# Side chains at the interface of a minibinder and a bacterial cyclic nucleotide-binding domain

The surface covered by the binder spans several helices of a bacterial cyclic nucleotide-binding domain-containing protein, together with neighboring strands and loops. The binder is a helical minibinder of 89 residues. All structures and changes in binding described here come from calculation, and none from experiment.

Target sequence: MFLEHFTNLSFFQGFTPKQIEEISPILDLVPCEKNIVIFEQNQRTDYLYILEEGEVVILYKPYDGPALVVARIHPGGVFGWSAALGREVYTSGALALEASRTIRMRKDALQQFCSQHPETGKILLERLASVISERLKNTYSEVLNILTNGLDSNEDCWRRMDKL

Starting binder: MKKSDDKWSKKFRILLKAADILEEPKKEIFTILIKKKKKKEDSDDAKKKLKKVLKKQIPIVEEEEDDNSDEAKEFIAELESWIEIISKQ

A model of the two together, with the target as the first chain:
């Protein structure tokens, strides 16, 4: 039942049933209702997250400014990687925009898994790296667009950031 | 003694560090835009601050054991590209 659930997820496409069986003990399936805060900015880090279904936004609150949407996470995306970096706290918040399902891994469980199962761990980290690399490409394009157009254009950037 | 099992995790750590490096400038850009709109801050001052943040990231990437890796070189080239774009504005 658990293995069958994970084999249908896009994140695990290409994993063998044995590999999914090895990984499944470090995975938690966590459903989130609409508008649930998954973690807050400055909350102590403990988990790395994969979005299975729904939509999550990454929120950054500067000093006295409004909360800013700095990223939108779609199914297959990864968030909360401050935990994997070894940061003490999350540097942004995460909120479910709609009813969502997440998969999470504790930071120390992932490290221990990669030591105990180096072949499967390599494949898991390569998949995580691939998903994060795709998000970096999107972030890079967004930053380039803002640097080229947005510092002298005041309106369209704010509408995206201030929707909440 | 036992060979390090960190060799493979170094690639992952470099990628996570690069992700953090890119997210920090994004947050700074958004913060500057809010301050600019709220206090009519000068655009040249905002560009100067952002270039400083980006330039600080290059030696951090170079100090990793894999500073000659293809991933590290790509990230440094992207950071330098961003600095050049800002400088042309």

Each mutant is made from the working design, the best so far, and compared with it. The starting design cannot be placed reliably on the target, so its contacts are unknown.

## The binder's first two helices and its tail

S43N + Q89M puts an amide in the binder's second helix and a hydrophobic residue at its C-terminus. Predicted affinity is essentially unchanged. The binding mode remains undefined, and the starting design is kept.

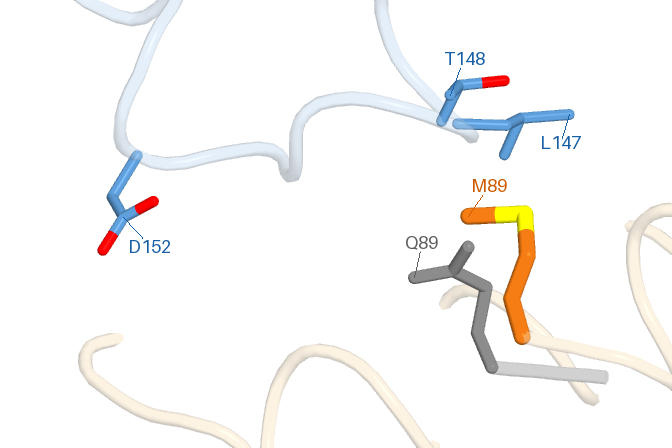
Q89M near target L147, T148 and D152, with the old side chain gray, the new one orange and target residues blue. Here and below, any dashes link polar atoms that lie close in one sampled model; the description keeps to bonds found in a majority of the models.

A19G + S43Y removes a methyl group from the first helix and adds an aromatic ring to the second. The calculation is indifferent to the pair, and the mutant, still without a clear position, is set aside.

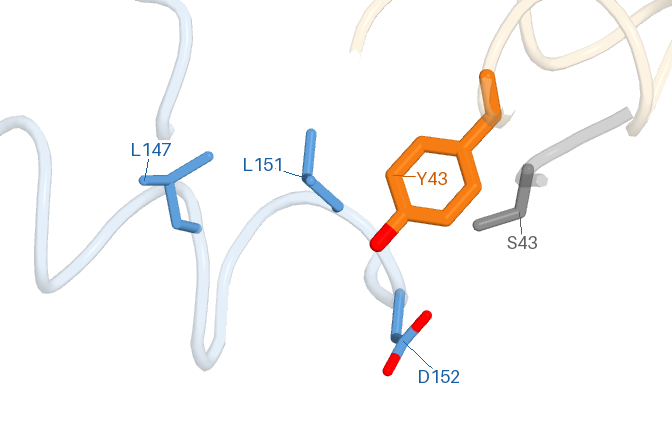
S43Y near target L147, L151 and D152.

K26L + L50I exchanges a charge for a hydrophobic group in the first helix and moves a side-chain branch in the second. This mutant is expected to bind about as well as the start. Its placement is equally uncertain, and it is not retained.

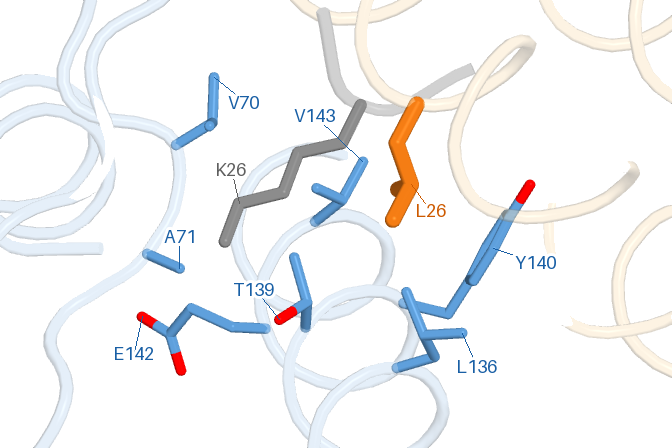
K26L near target V70, T139 and V143.

M1S + I34V makes the N-terminus polar and trims a side chain late in the first helix. The pair is predicted to stabilize the complex and becomes the working design. The binder now has a defined position, with V34 against L68 of a target strand and S1 making no lasting contact. A compact hydrophobic group may suit this spot, although neither replacement is tested alone.

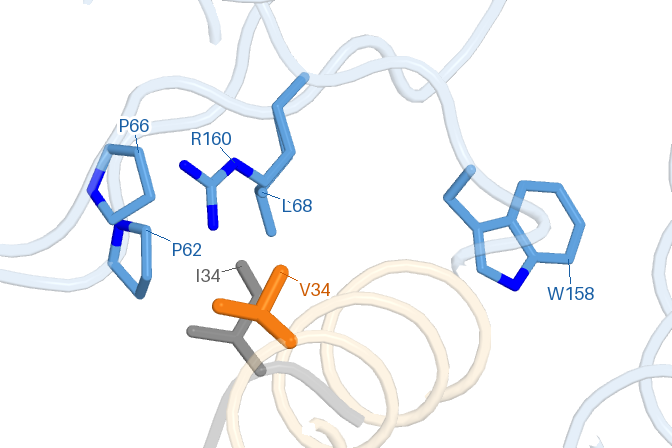
I34V near target P62, P66 and L68.

## The binder's first and third helices against the target

F12A + K27R alters two residues of the first helix. F12 rests on target L125, L128, A129 and I132, while K27 lies against target Y60 and hydrogen-bonds to T91 and S92. Predicted affinity falls, and the mutant is dropped. Its position is no longer dependable, plausibly because alanine leaves a hydrophobic patch uncovered or arginine cannot reproduce the lysine's bonding geometry.

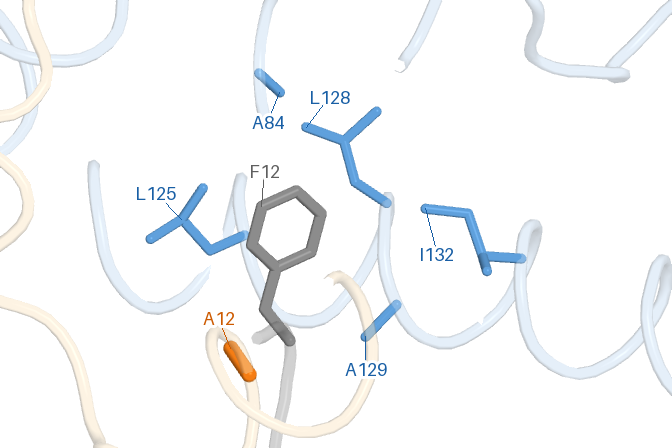
F12A, laid onto the earlier design's pose, near target L125, L128, A129 and I132.

A19V + W82V enlarges an alanine that touches target W81 and shrinks a third-helix tryptophan that covers target Y140, V143 and L147. The calculation disfavors the pair, which is discarded. No trustworthy contacts emerge, but valine could be both too bulky for the first site and too small for the second.

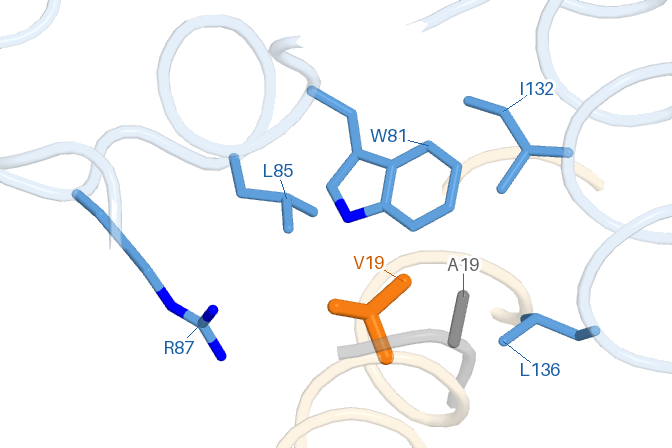
A19V near target W81, L85 and I132.

W8E + F30I + W82A removes three aromatic side chains. W8 contacts target L110, Q111 and L125, F30 contacts target V70, I146 and W158, and W82 has the partners just described. A weaker binder is expected, so the working design stays. The mutant has no settled placement, probably reflecting lost hydrophobic surface, though the cost cannot be divided among the three.

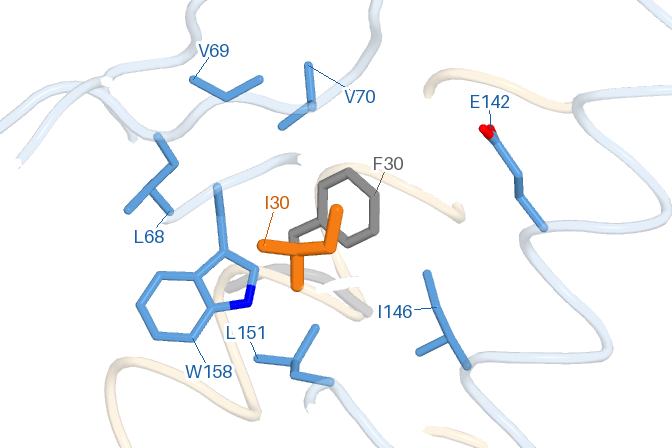
F30I near target V70, I146 and W158.

L16W + I29F introduces rings where L16 meets target W81, A84 and L85, and where I29 meets target V143 and I146. The pair is predicted to destabilize the complex severely and is rejected. The binding mode becomes uncertain, perhaps because sites fitted to aliphatic side chains lack room for rings.

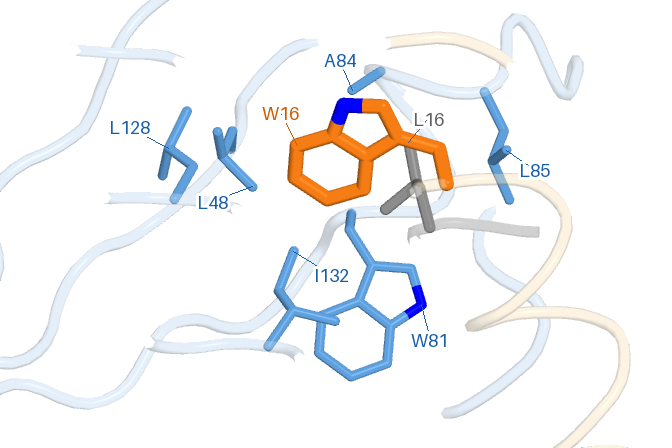
L16W near target W81, A84, L85 and I132.

K7Y + L22I replaces a lysine that grazes target C114, S115 and L125, and a leucine lying on target L136 and T139. Predicted affinity hardly moves, and the working design stands. Y7 finds no steady partner, while I22 keeps both, suggesting that either isomer fits. Binder L15 and L16 gain contact with target I132, but W8 leaves target L125 and K47 loses its salt bridge to target D152.

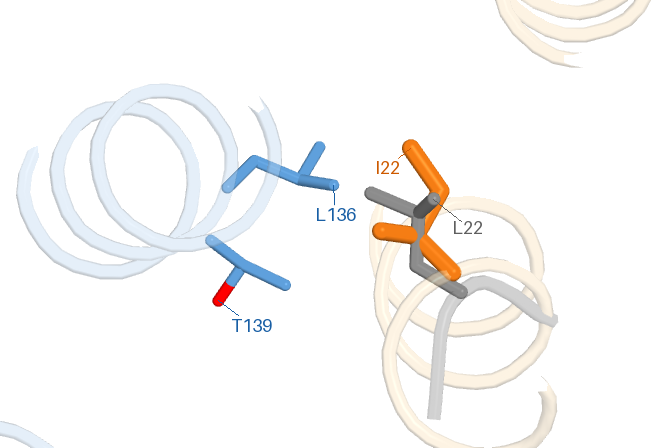
L22I near target L136 and T139.

F12W + I85P enlarges the ring on the target's L125–I132 patch and replaces a third-helix isoleucine that only brushes target L144, L147 and T148. The mutant is strongly disfavored by the calculation and is abandoned. It cannot be positioned with confidence: tryptophan may crowd the patch, and proline, lacking a backbone amide hydrogen, may disrupt the helix.

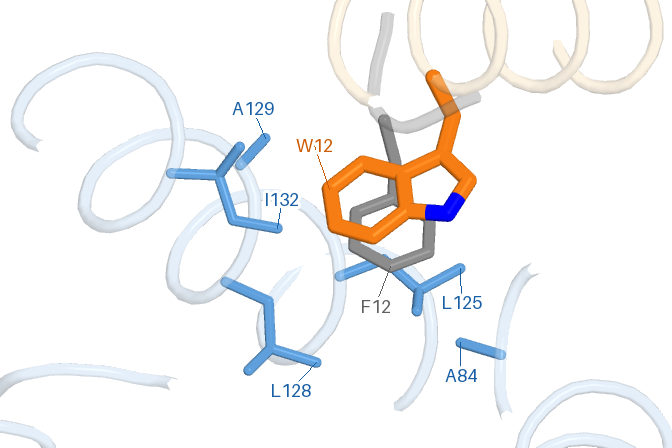
F12W, laid onto the earlier design's pose, near target L125, L128, A129 and I132.

L16E + I85T puts a charge in place of the leucine on target W81, A84 and L85, and a hydroxyl group at the binder's lightly engaged position 85. Predicted affinity falls steeply, and neither replacement is kept. New contacts are unresolved, but burying a carboxylate is likely to be costly. Position 16 thus seems sensitive to both size and polarity, although both steep losses involving position 85 leave that site under suspicion too.

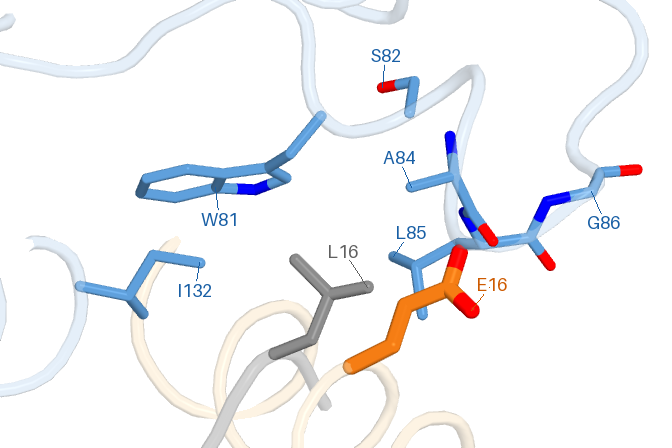
L16E, laid onto the earlier design's pose, near target W81, A84 and L85.

F12V + D20R shrinks the same phenylalanine and reverses the charge of D20, which touches target L85 and forms a salt bridge with target R87. This is expected to be a weaker binder and goes no further. With its placement unclear, charge repulsion is only a likely explanation. Smaller and larger residues at position 12 have all accompanied predicted losses, hinting at a site shaped for phenylalanine.

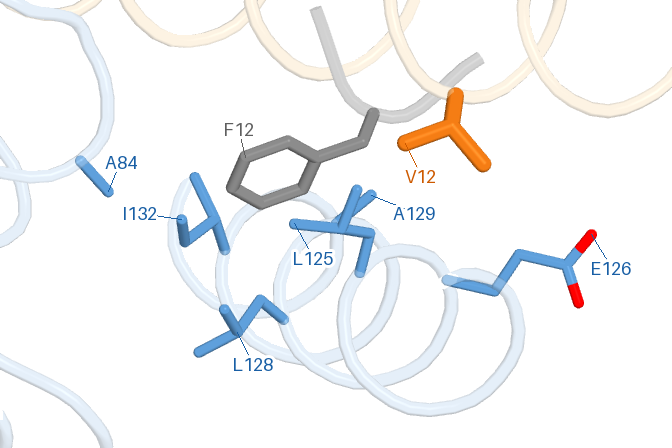
F12V near target L125, L128, A129 and I132.

F30L + I86E replaces the ring on target V70, I146 and W158, and a third-helix isoleucine resting on target L147. The calculation disfavors the mutant, leaving the working design in place. No reliable arrangement is found. Leucine, like isoleucine earlier, may be a poor substitute for a flat ring, and glutamate is an unpromising neighbor for target L147.

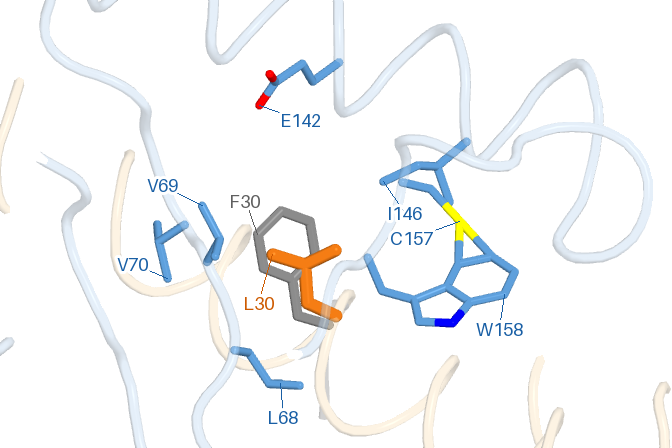
F30L near target V70, I146 and W158.

## The margins of the interface

K39R + K47L changes a binder loop lysine with no regular partner and the second-helix lysine paired with target D152. The pair is predicted to destabilize the complex and is not adopted. The binder's position again becomes doubtful. Leucine cannot form the salt bridge, which may matter, although the K7Y + L22I mutant loses that bridge at no evident net cost.

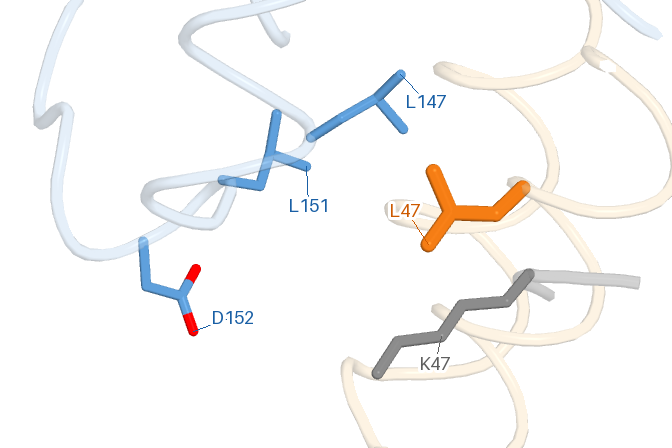
K47L near target L147, L151 and D152.

S9A + T31N + F75L replaces a serine that skims target L125, a threonine against target P62 and a third-helix phenylalanine with no consistent target contact. Predicted affinity rises sharply, and this becomes the working design. A9 still skims L125, N31 lightly touches target Y60, P62 and L68, and L75 settles on target Y140. Binder E74 also reaches Y140, while L15 gains target S133 and I32 gains target L151. In exchange, binder E23 loses a salt bridge to target R135, K26 its packing on target V70, and K27 one hydrogen bond to target T91. Better coverage of Y140 and alanine's helix preference may both contribute, but no replacement is isolated.

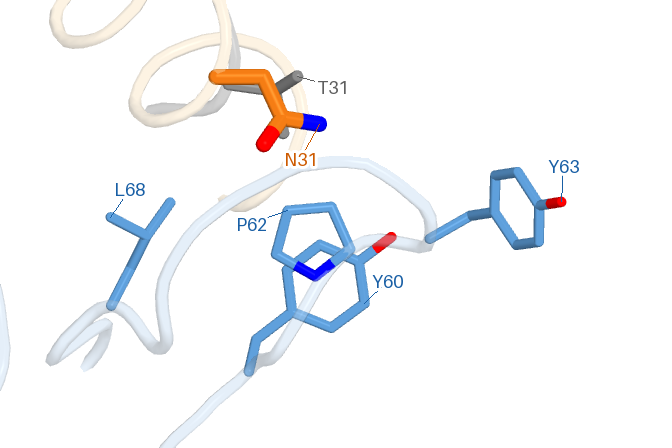
T31N near target Y60, P62 and L68.

N31Q + K49R lengthens the asparagine at the fringe of target Y60, P62 and L68, and replaces a second-helix lysine that has no stable target partner. The mutant is expected to be a stronger binder and is carried forward. Q31 lies firmly against P62, while R49 stays unengaged. Glutamine's longer reach and greater helix propensity offer a possible explanation, though an indirect effect of arginine is not excluded.

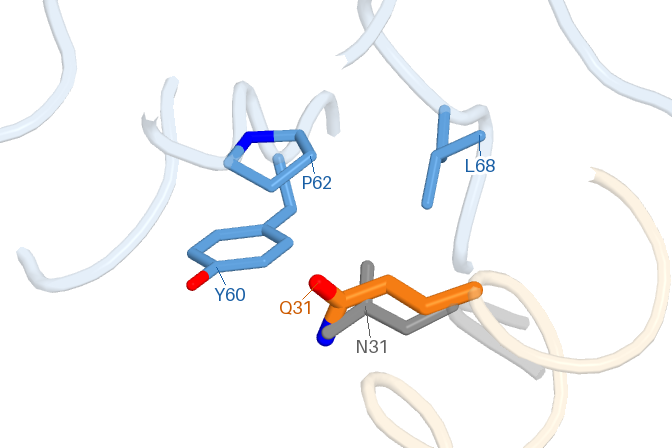
N31Q near target Y60, P62 and L68.

## The interface as a whole

The best design carries M1S + S9A + T31Q + I34V + K49R + F75L. It has a confidently modelled interface and is predicted to bind far more strongly than the start.

Final binder: SKKSDDKWAKKFRILLKAADILEEPKKEIFQILVKKKKKKEDSDDAKKRLKKVLKKQIPIVEEEEDDNSDEAKELIAELESWIEIISKQ

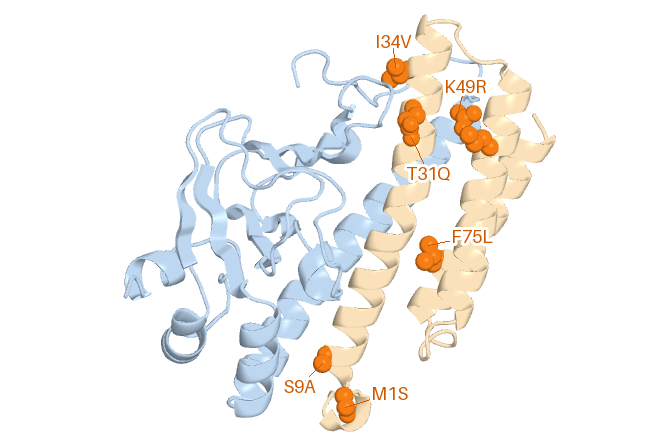
The final complex, with the target pale blue, the binder pale orange and side chains that differ from the start as orange spheres.

The predictions favor a closely fitted hydrophobic face on the binder's first helix, though every mutant combines replacements and single-site preferences remain inferences. Phenylalanine suits position 12, on target L110, L125 and L128, and position 30, on target V70 and W158. Leucine suits position 16 and alanine position 19, both beside target W81. Aliphatic residues at 22, 29 and 34 cover target L136, V143 and L68, respectively. From the third helix, L75, W82, I85 and I86 cover the target's Y140–L147 ridge.

Around this core, the calculation favors keeping D20 opposite target R87, K27 by target Y60 and T91, and K47 opposite target D152, with glutamine at 31 against target P62. The replacements to avoid, on these predictions, are those that shrink the aromatic anchors, enlarge positions 12, 16, 19 or 29, put charges against hydrophobic patches, reverse the charge facing R87, or place proline in the third helix.